Client: Which surface of the target does this binder cover?

Consultant: The target is a putative iron-sulfur cluster repair di-iron protein from Bacteroidales. The binder, a 68-residue helical miniprotein, covers its N-terminal loop, the helical stretch that follows and part of a helix from much later in the chain. Charged residues surround the nonpolar patches there. Every structure and binding outcome here comes from prediction, not measurement.

Client: The target sequence is: MDTSRLNFQDWPLDLLVDYALKVHHRTIRREGPATLALVEKVVGENEVMPEVRELFAGSLEALESHLMKEENVLFPFLYELYKADDDGLKIEQMHCGTIGNPIRVMMMEHGDELARHERIAALTNHYTAPADASADYRTLLARLEEFMEALKEHIHVENDIIFPGFLEVEQRVVTHGFRF

The starting binder is: MRPTRFLESFFDEATVDDLLTYLNGYQRAKNPETRAEVREFLRILLDHLEARGGDPEIIAEAREILAE

Structure prediction before any mutation:
């Protein structure tokens, strides 16, 4: 299935949150460690691999913290907002808090990880294998490129669709019931 | 963006709970293009569940919903 042709903008917002959880978060946790293990296996083959190892390992650590914040704090609020909007109900702001600040932090963290993986792309000459590269090294380059593509989809779906969409939902369902 | 190893990894481990999540989303989606996209996603998911020996009654019921 070619996800580049999907019109995510028209998907129900709660289904997109499910997509981020099931396709991006679950598989980052599976594919990340597998890719790092391959980095470790080939680290002696190329002088850039120690830096690639450090960047990729640091990224997995940062992503785990990032995903936990989304899964345990932000996304539960998004589901509540969606349900309230779908049911035509209102939520008082003082109990729910605002999602604007967490969203800004998540977007900053997305930028940090994108920059880290752009450095990996540069170090590997945009995933180009040397002529004498081992089969494992070539597999690693393909996995690094695929990880970057998945990270970009994750960031696109969240930054461009989920987060803006839920900021609008928040405006509809969260009220200042103690005024006006 | 190309189909990614991430999407293939998802389908390889997809569960009946994942099926029910996206089937519910399909039934609620009103935009015909969105319904078609989610239907294709579900078709691939069902093929993977069936290949792994998933419950044939659940799979048959899901396929019948997608045919409507």
């Amino acid at each position: 299935m070619d996800t580049s042709r999907l019109n995510f903008q028209d998907w129900p917002l709660d289904l997109l949150v499910d997509y981020a959880l099931k396709v991006h978060h679950r598989t980052i946790r599976r594919e990340g460690p597998a890719t790092l293990a391959l980095v470790e296996k080939v680290v002696g083959e190329n002088e850039v691999m120690p830096e690639v190892r450090e960047l990729f390992a640091g990224s997995l650590e940062a992503l785990e913290s990032h995903l936990m914040k989304e899964e345990n704090v932000l996304f539960p609020f998004l589901y509540e907002l969606y349900k309230a909007d779908d049911d035509g109900l209102k939520i008082e702001q003082m109990h729910c808090g605002t999602i604007g600040n967490p969203i800004r932090v998540m977007m900053m963290e997305h930028g940090d990880e994108l920059a880290r993986h752009e450095r990996i792309a540069a170090l590997t000459n945009h995933y180009t294998a040397p002529a004498d590269a081992s089969a494992d090294y070539r597999t690693l380059l393909a996995r690094l490129e695929e990880f970057m593509e998945a990270l970009k989809e994750h960031i696109h779906v969240e930054n461009d669709i989920i987060f803006p969409g839920f900021l609008e939902v928040e405006q509809r369902v969260v009220t200042h019931g103690f005024r006006f | 963006m190309r189909p990614t190893r991430f999407l293939e990894s998802f389908f390889d481990e997809a569960t009946v709970d994942d099926l029910l999540t996206y089937l519910n989303g399909y039934q609620r989606a009103k935009n015909p293009e969105t319904r078609a996209e989610v239907r294709e996603f579900l078709r691939i998911l069902l093929d993977h569940l069936e290949a792994r020996g998933g419950d044939p009654e659940i799979i048959a019921e899901a396929r019948e919903i997608l045919a409507e």

Each step is compared with the reference, meaning the best design so far. What does the replacement S9R do?

Consultant: Binder S9, in helix 1, lies against target T27 and hydrogen-bonds to R30 and E31. With arginine the design ranks higher and becomes the reference. R9 forms salt bridges with target E31 and E146, despite the positive R143 nearby, while binder T4 gains hydrogen bonds to the target's N-terminus. Either change may contribute.

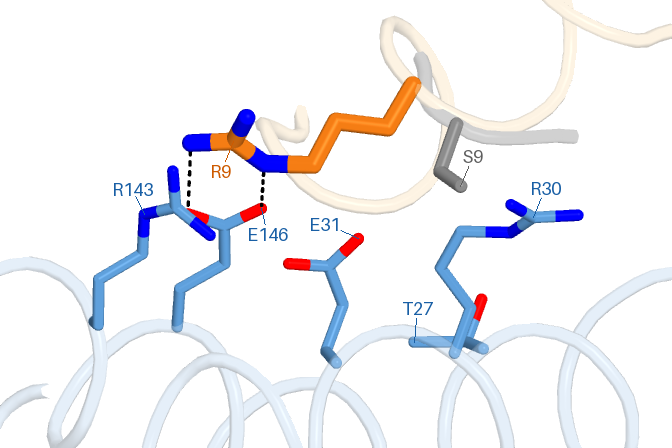
S9R near target E31, R143 and E146, with the old side chain gray, the new one orange and target residues blue. Dashes in these pictures mark polar contacts in a single prediction; the text goes by what most predictions agree on, which may be fewer bonds.

Client: What about E37N, in helix 3?

Consultant: E37 touches L6 in the target's loop and hydrogen-bonds to N7 and W11. This step ranks far lower, so glutamate stays. Asparagine keeps L6 and the bond to the N7 backbone but loses the bonds to the N7 and W11 side chains. A shorter polar residue may fit this loop poorly, though the lost bonds need not be the cause.

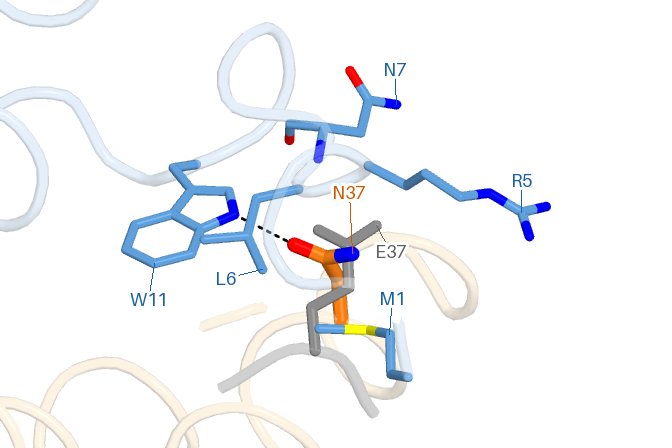
E37N beside target L6, N7 and W11.

Client: How does T21L fare?

Consultant: T21, in helix 2, rests against target D18 and K22. Leucine ranks lower and is dropped. It touches D18 but no longer K22, and a larger, greasy side chain plausibly suits this charged spot less than a small polar one.

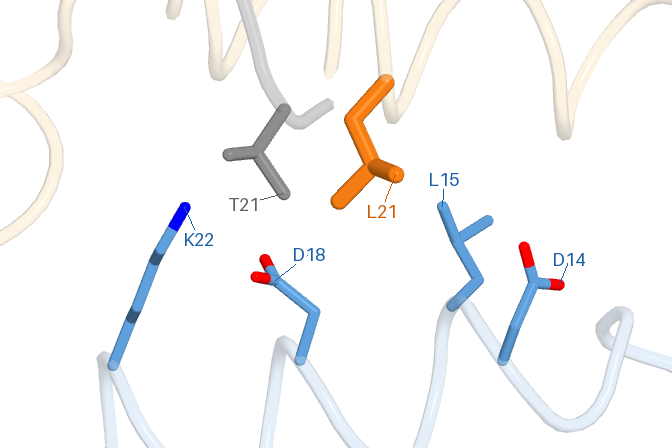
T21L with target D18 and K22.

Client: And R9H?

Consultant: The reference's R9 pairs with target E31 and E146 and touches R143. Histidine ranks far lower, so arginine remains. H9 contacts target R30 and hydrogen-bonds to E31, but both of the arginine's salt bridges go, as do binder T4's bonds to the N-terminus. A short, mostly neutral ring may sit awkwardly among these charges.

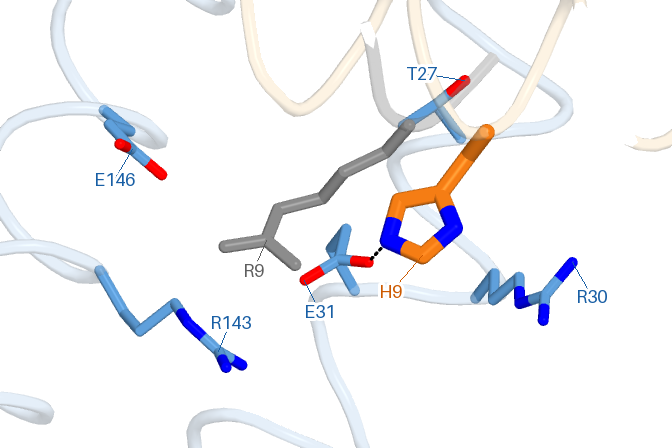
R9H among target R30, E31, R143 and E146.

Client: What happens with F10E?

Consultant: F10, in helix 1, lies on target K22 and V23. The design ranks lower with glutamate and is set aside. E10 keeps V23, hydrogen-bonds to target T27 and forms a salt bridge with R30, but leaves K22. The new polar contacts probably cannot make up for a ring covering valine and the hydrocarbon part of lysine.

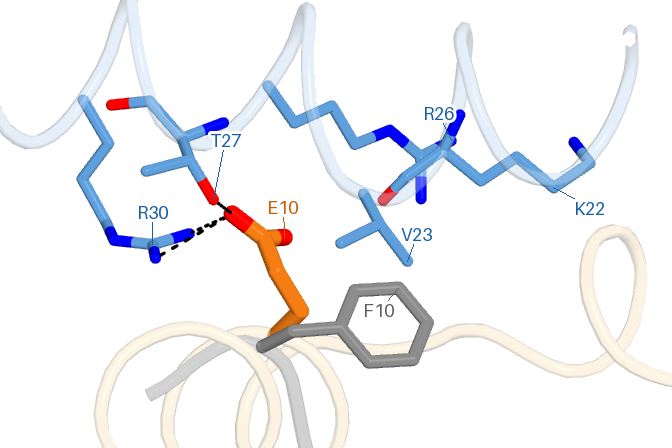
F10E facing target K22, V23, T27 and R30.

Client: What does Y22F do?

Consultant: Y22, in helix 2, nestles against target L15, Y19 and K22. Phenylalanine ranks higher, making S9R+Y22F the reference. It touches the same residues, so the contacts do not explain the gain. Possibly the tyrosine hydroxyl is costly to bury in this largely nonpolar patch.

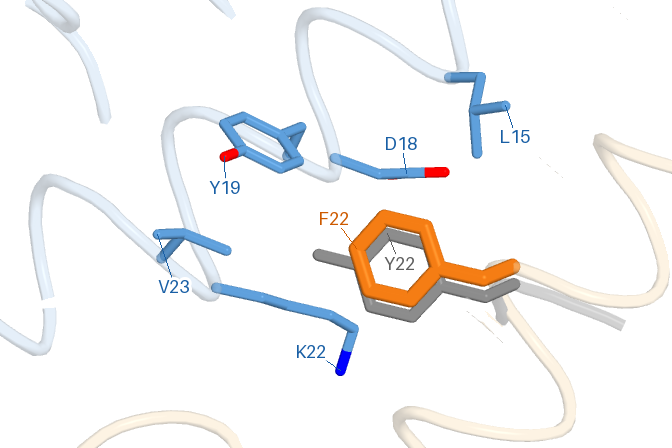
Y22F against target L15, Y19 and K22.

Client: How about F6A?

Consultant: From helix 1, F6 spans two target helices, touching V23 and T27 on one and E149, A150 and E153 on the other. Alanine ranks lower and is not kept. Of those contacts only T27 survives, which suggests that a methyl group is too small to fill the space.

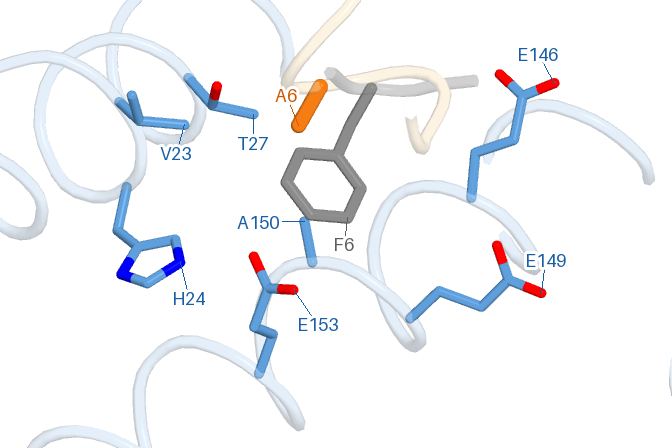
F6A between target V23, T27, A150 and E153.

Client: And G25L, in helix 2?

Consultant: G25 only grazes target L15. The ranking is about unchanged, so glycine stays. Leucine reaches target W11 and L15, but binder F22 loses contact with L15 and K22, so packing gained in one place may be given up next door.

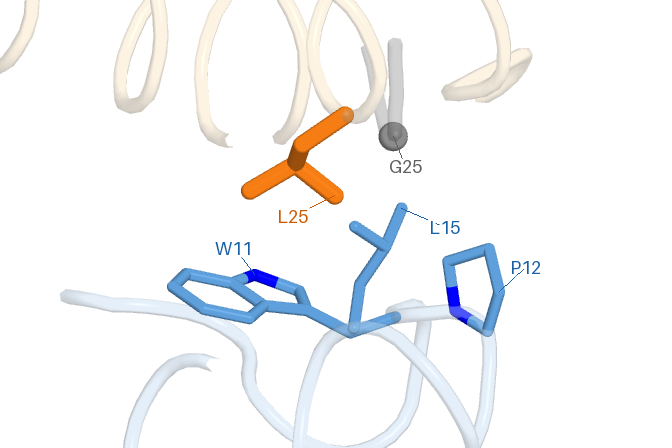
G25L near target W11, P12 and L15.

Client: What if R9S restores the serine?

Consultant: In this reference, R9 touches target E31 and R143 and has a salt bridge with E146. Serine ranks about level, and R9 is carried forward. S9 again hydrogen-bonds to target R30 and E31, while binder R5 picks up a salt bridge with E31, perhaps compensating. That bridge also appears with histidine, however, so it cannot be the whole explanation. Arginine's earlier advantage is not evident with F22 present.

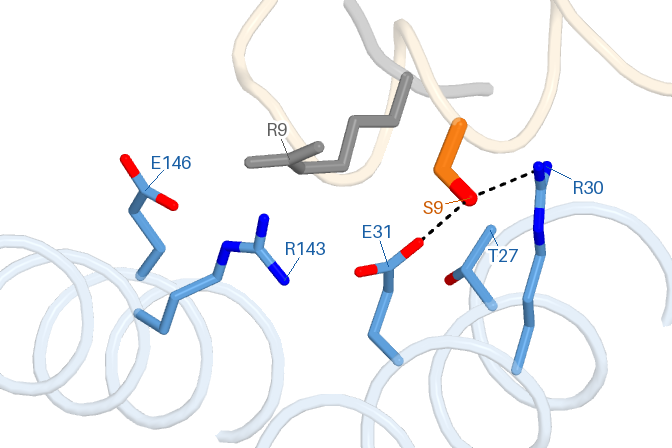
R9S beside target R30, E31 and E146.

Client: Where does F6E land?

Consultant: F6 lies across target V23, T27, E149, A150 and E153. Glutamate roughly ties with it, leaving the reference as it is. E6 retains V23, T27 and A150 and hydrogen-bonds to T27, although it approaches the negative E153. Set beside alanine, this suggests that reach matters more here than an aromatic ring.

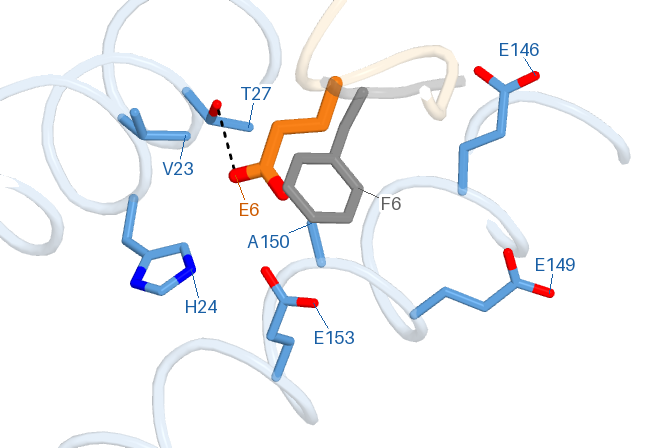
F6E with target V23, T27, A150 and E153.

Client: What comes of E37I?

Consultant: E37 touches target L6 and N7, with hydrogen bonds to the N7 backbone and W11. Isoleucine ranks about the same and is not adopted. It keeps only L6, so neither those bonds nor the charge appears essential. Nonpolar packing may compensate in a way asparagine cannot, but the contacts leave the gap between the two unexplained.

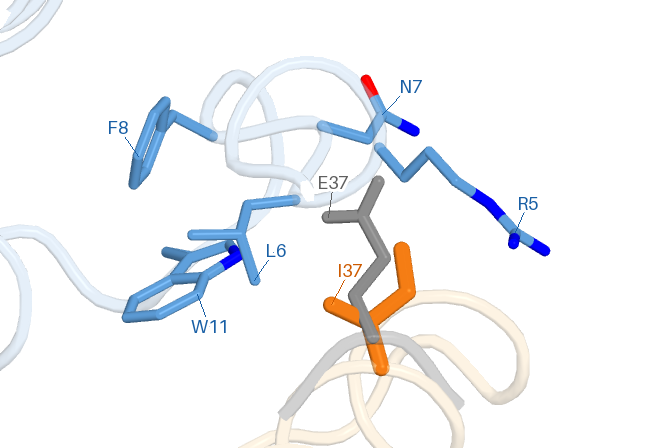
E37I next to target L6, N7 and W11.

Client: And F6Y?

Consultant: The F6 ring links target V23 and T27 to E149, A150 and E153. Adding a hydroxyl makes little difference to the ranking, and F6 stays. Tyrosine keeps most of that packing, touches target H24 and hydrogen-bonds to E153. The new bond may simply replace bonds to water.

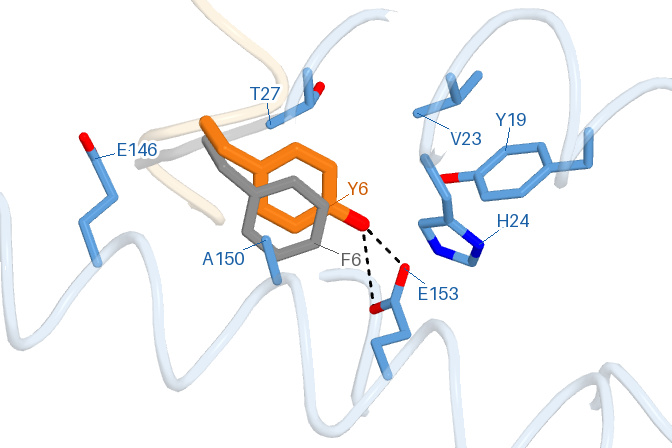
F6Y among target V23, H24, T27 and E153.

Client: How does F10W compare?

Consultant: F10 now covers target K22, V23 and R26. Tryptophan ranks on a par with it, so the reference holds. W10 still covers K22 and V23 and adds a hydrogen bond to the K22 backbone. Taken with F10E, this points to a preference for a broad nonpolar face.

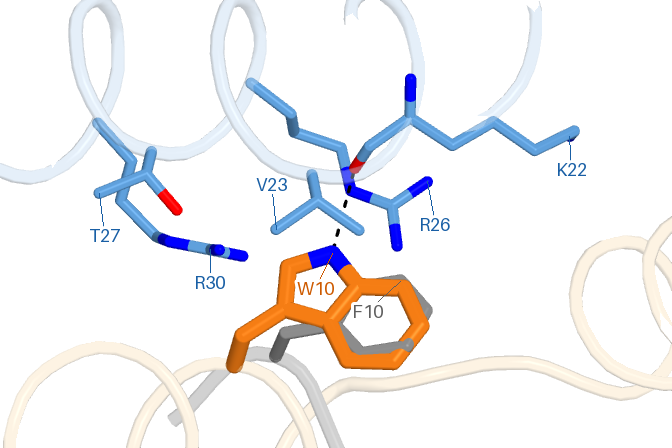
F10W over target K22, V23 and R26.

Client: What about R5N in the binder's helix 1?

Consultant: Binder R5 forms a salt bridge with target E145 and leans on E146. There is no clear change in rank, and arginine is retained. Asparagine touches E146 and hydrogen-bonds to it, so a neutral polar contact seems sufficient here.

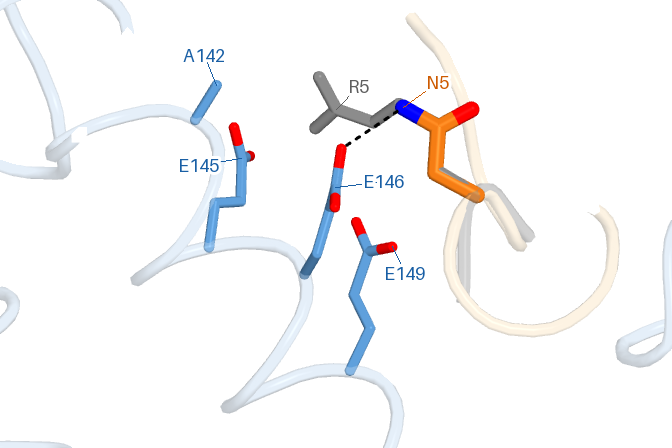
R5N near target E145 and E146.

Client: And T4L?

Consultant: Binder T4, in the loop before helix 1, touches and hydrogen-bonds to target T3. Leucine leaves the rank much where it is and is not taken up. It contacts target S4 and E149 instead, which suggests that the bond to T3 is dispensable.

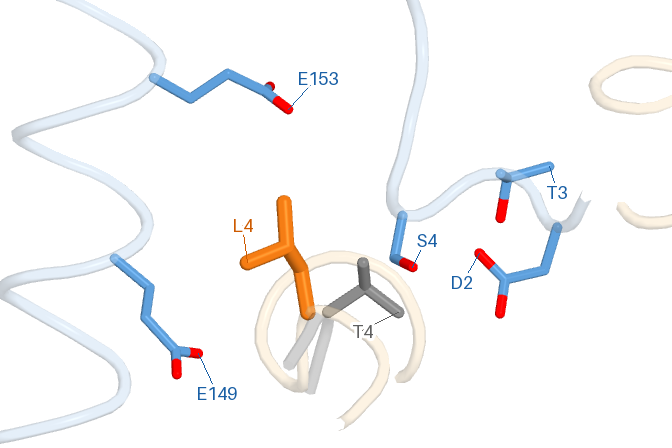
T4L with target T3, S4 and E149.

Client: Which design is best overall?

Consultant: S9R+Y22F, which ranks far higher than the start and has a confidently predicted interface. Its sequence is: MRPTRFLERFFDEATVDDLLTFLNGYQRAKNPETRAEVREFLRILLDHLEARGGDPEIIAEAREILAE

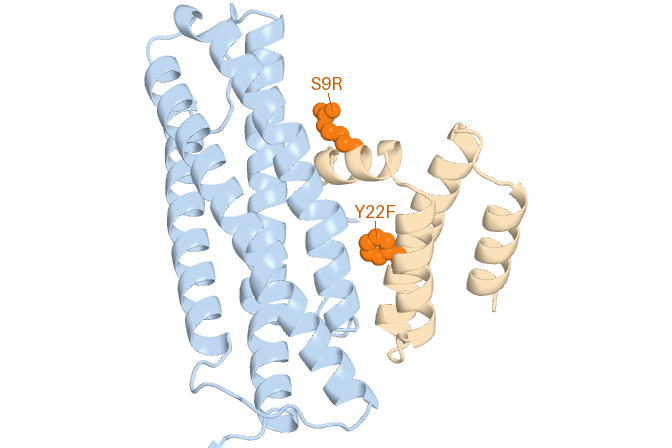
The whole final complex, with the target pale blue, the binder pale orange and the S9R+Y22F side chains as orange spheres.

Client: So what does this target want from a binder?

Consultant: The predictions favor nonpolar cover over target L15, Y19, K22 and V23, with phenylalanine rather than tyrosine at binder position 22 and phenylalanine or tryptophan at 10. Position 6 needs enough length to reach target V23 and A150, which phenylalanine, tyrosine and glutamate all provide.

Around that core, they favor arginine at binder position 9, or serine when F22 is present, threonine at 21, and glutamate or isoleucine at 37. Binder E13, D17 and D18 form salt bridges along target K22, R26 and R30, and binder R28 pairs with target D14, though no step tests these. Positions 4, 5 and 25 each tolerate the one replacement tried.

For predicted binding, avoid alanine at 6, glutamate at 10, leucine at 21 and, above all, histidine at 9 and asparagine at 37.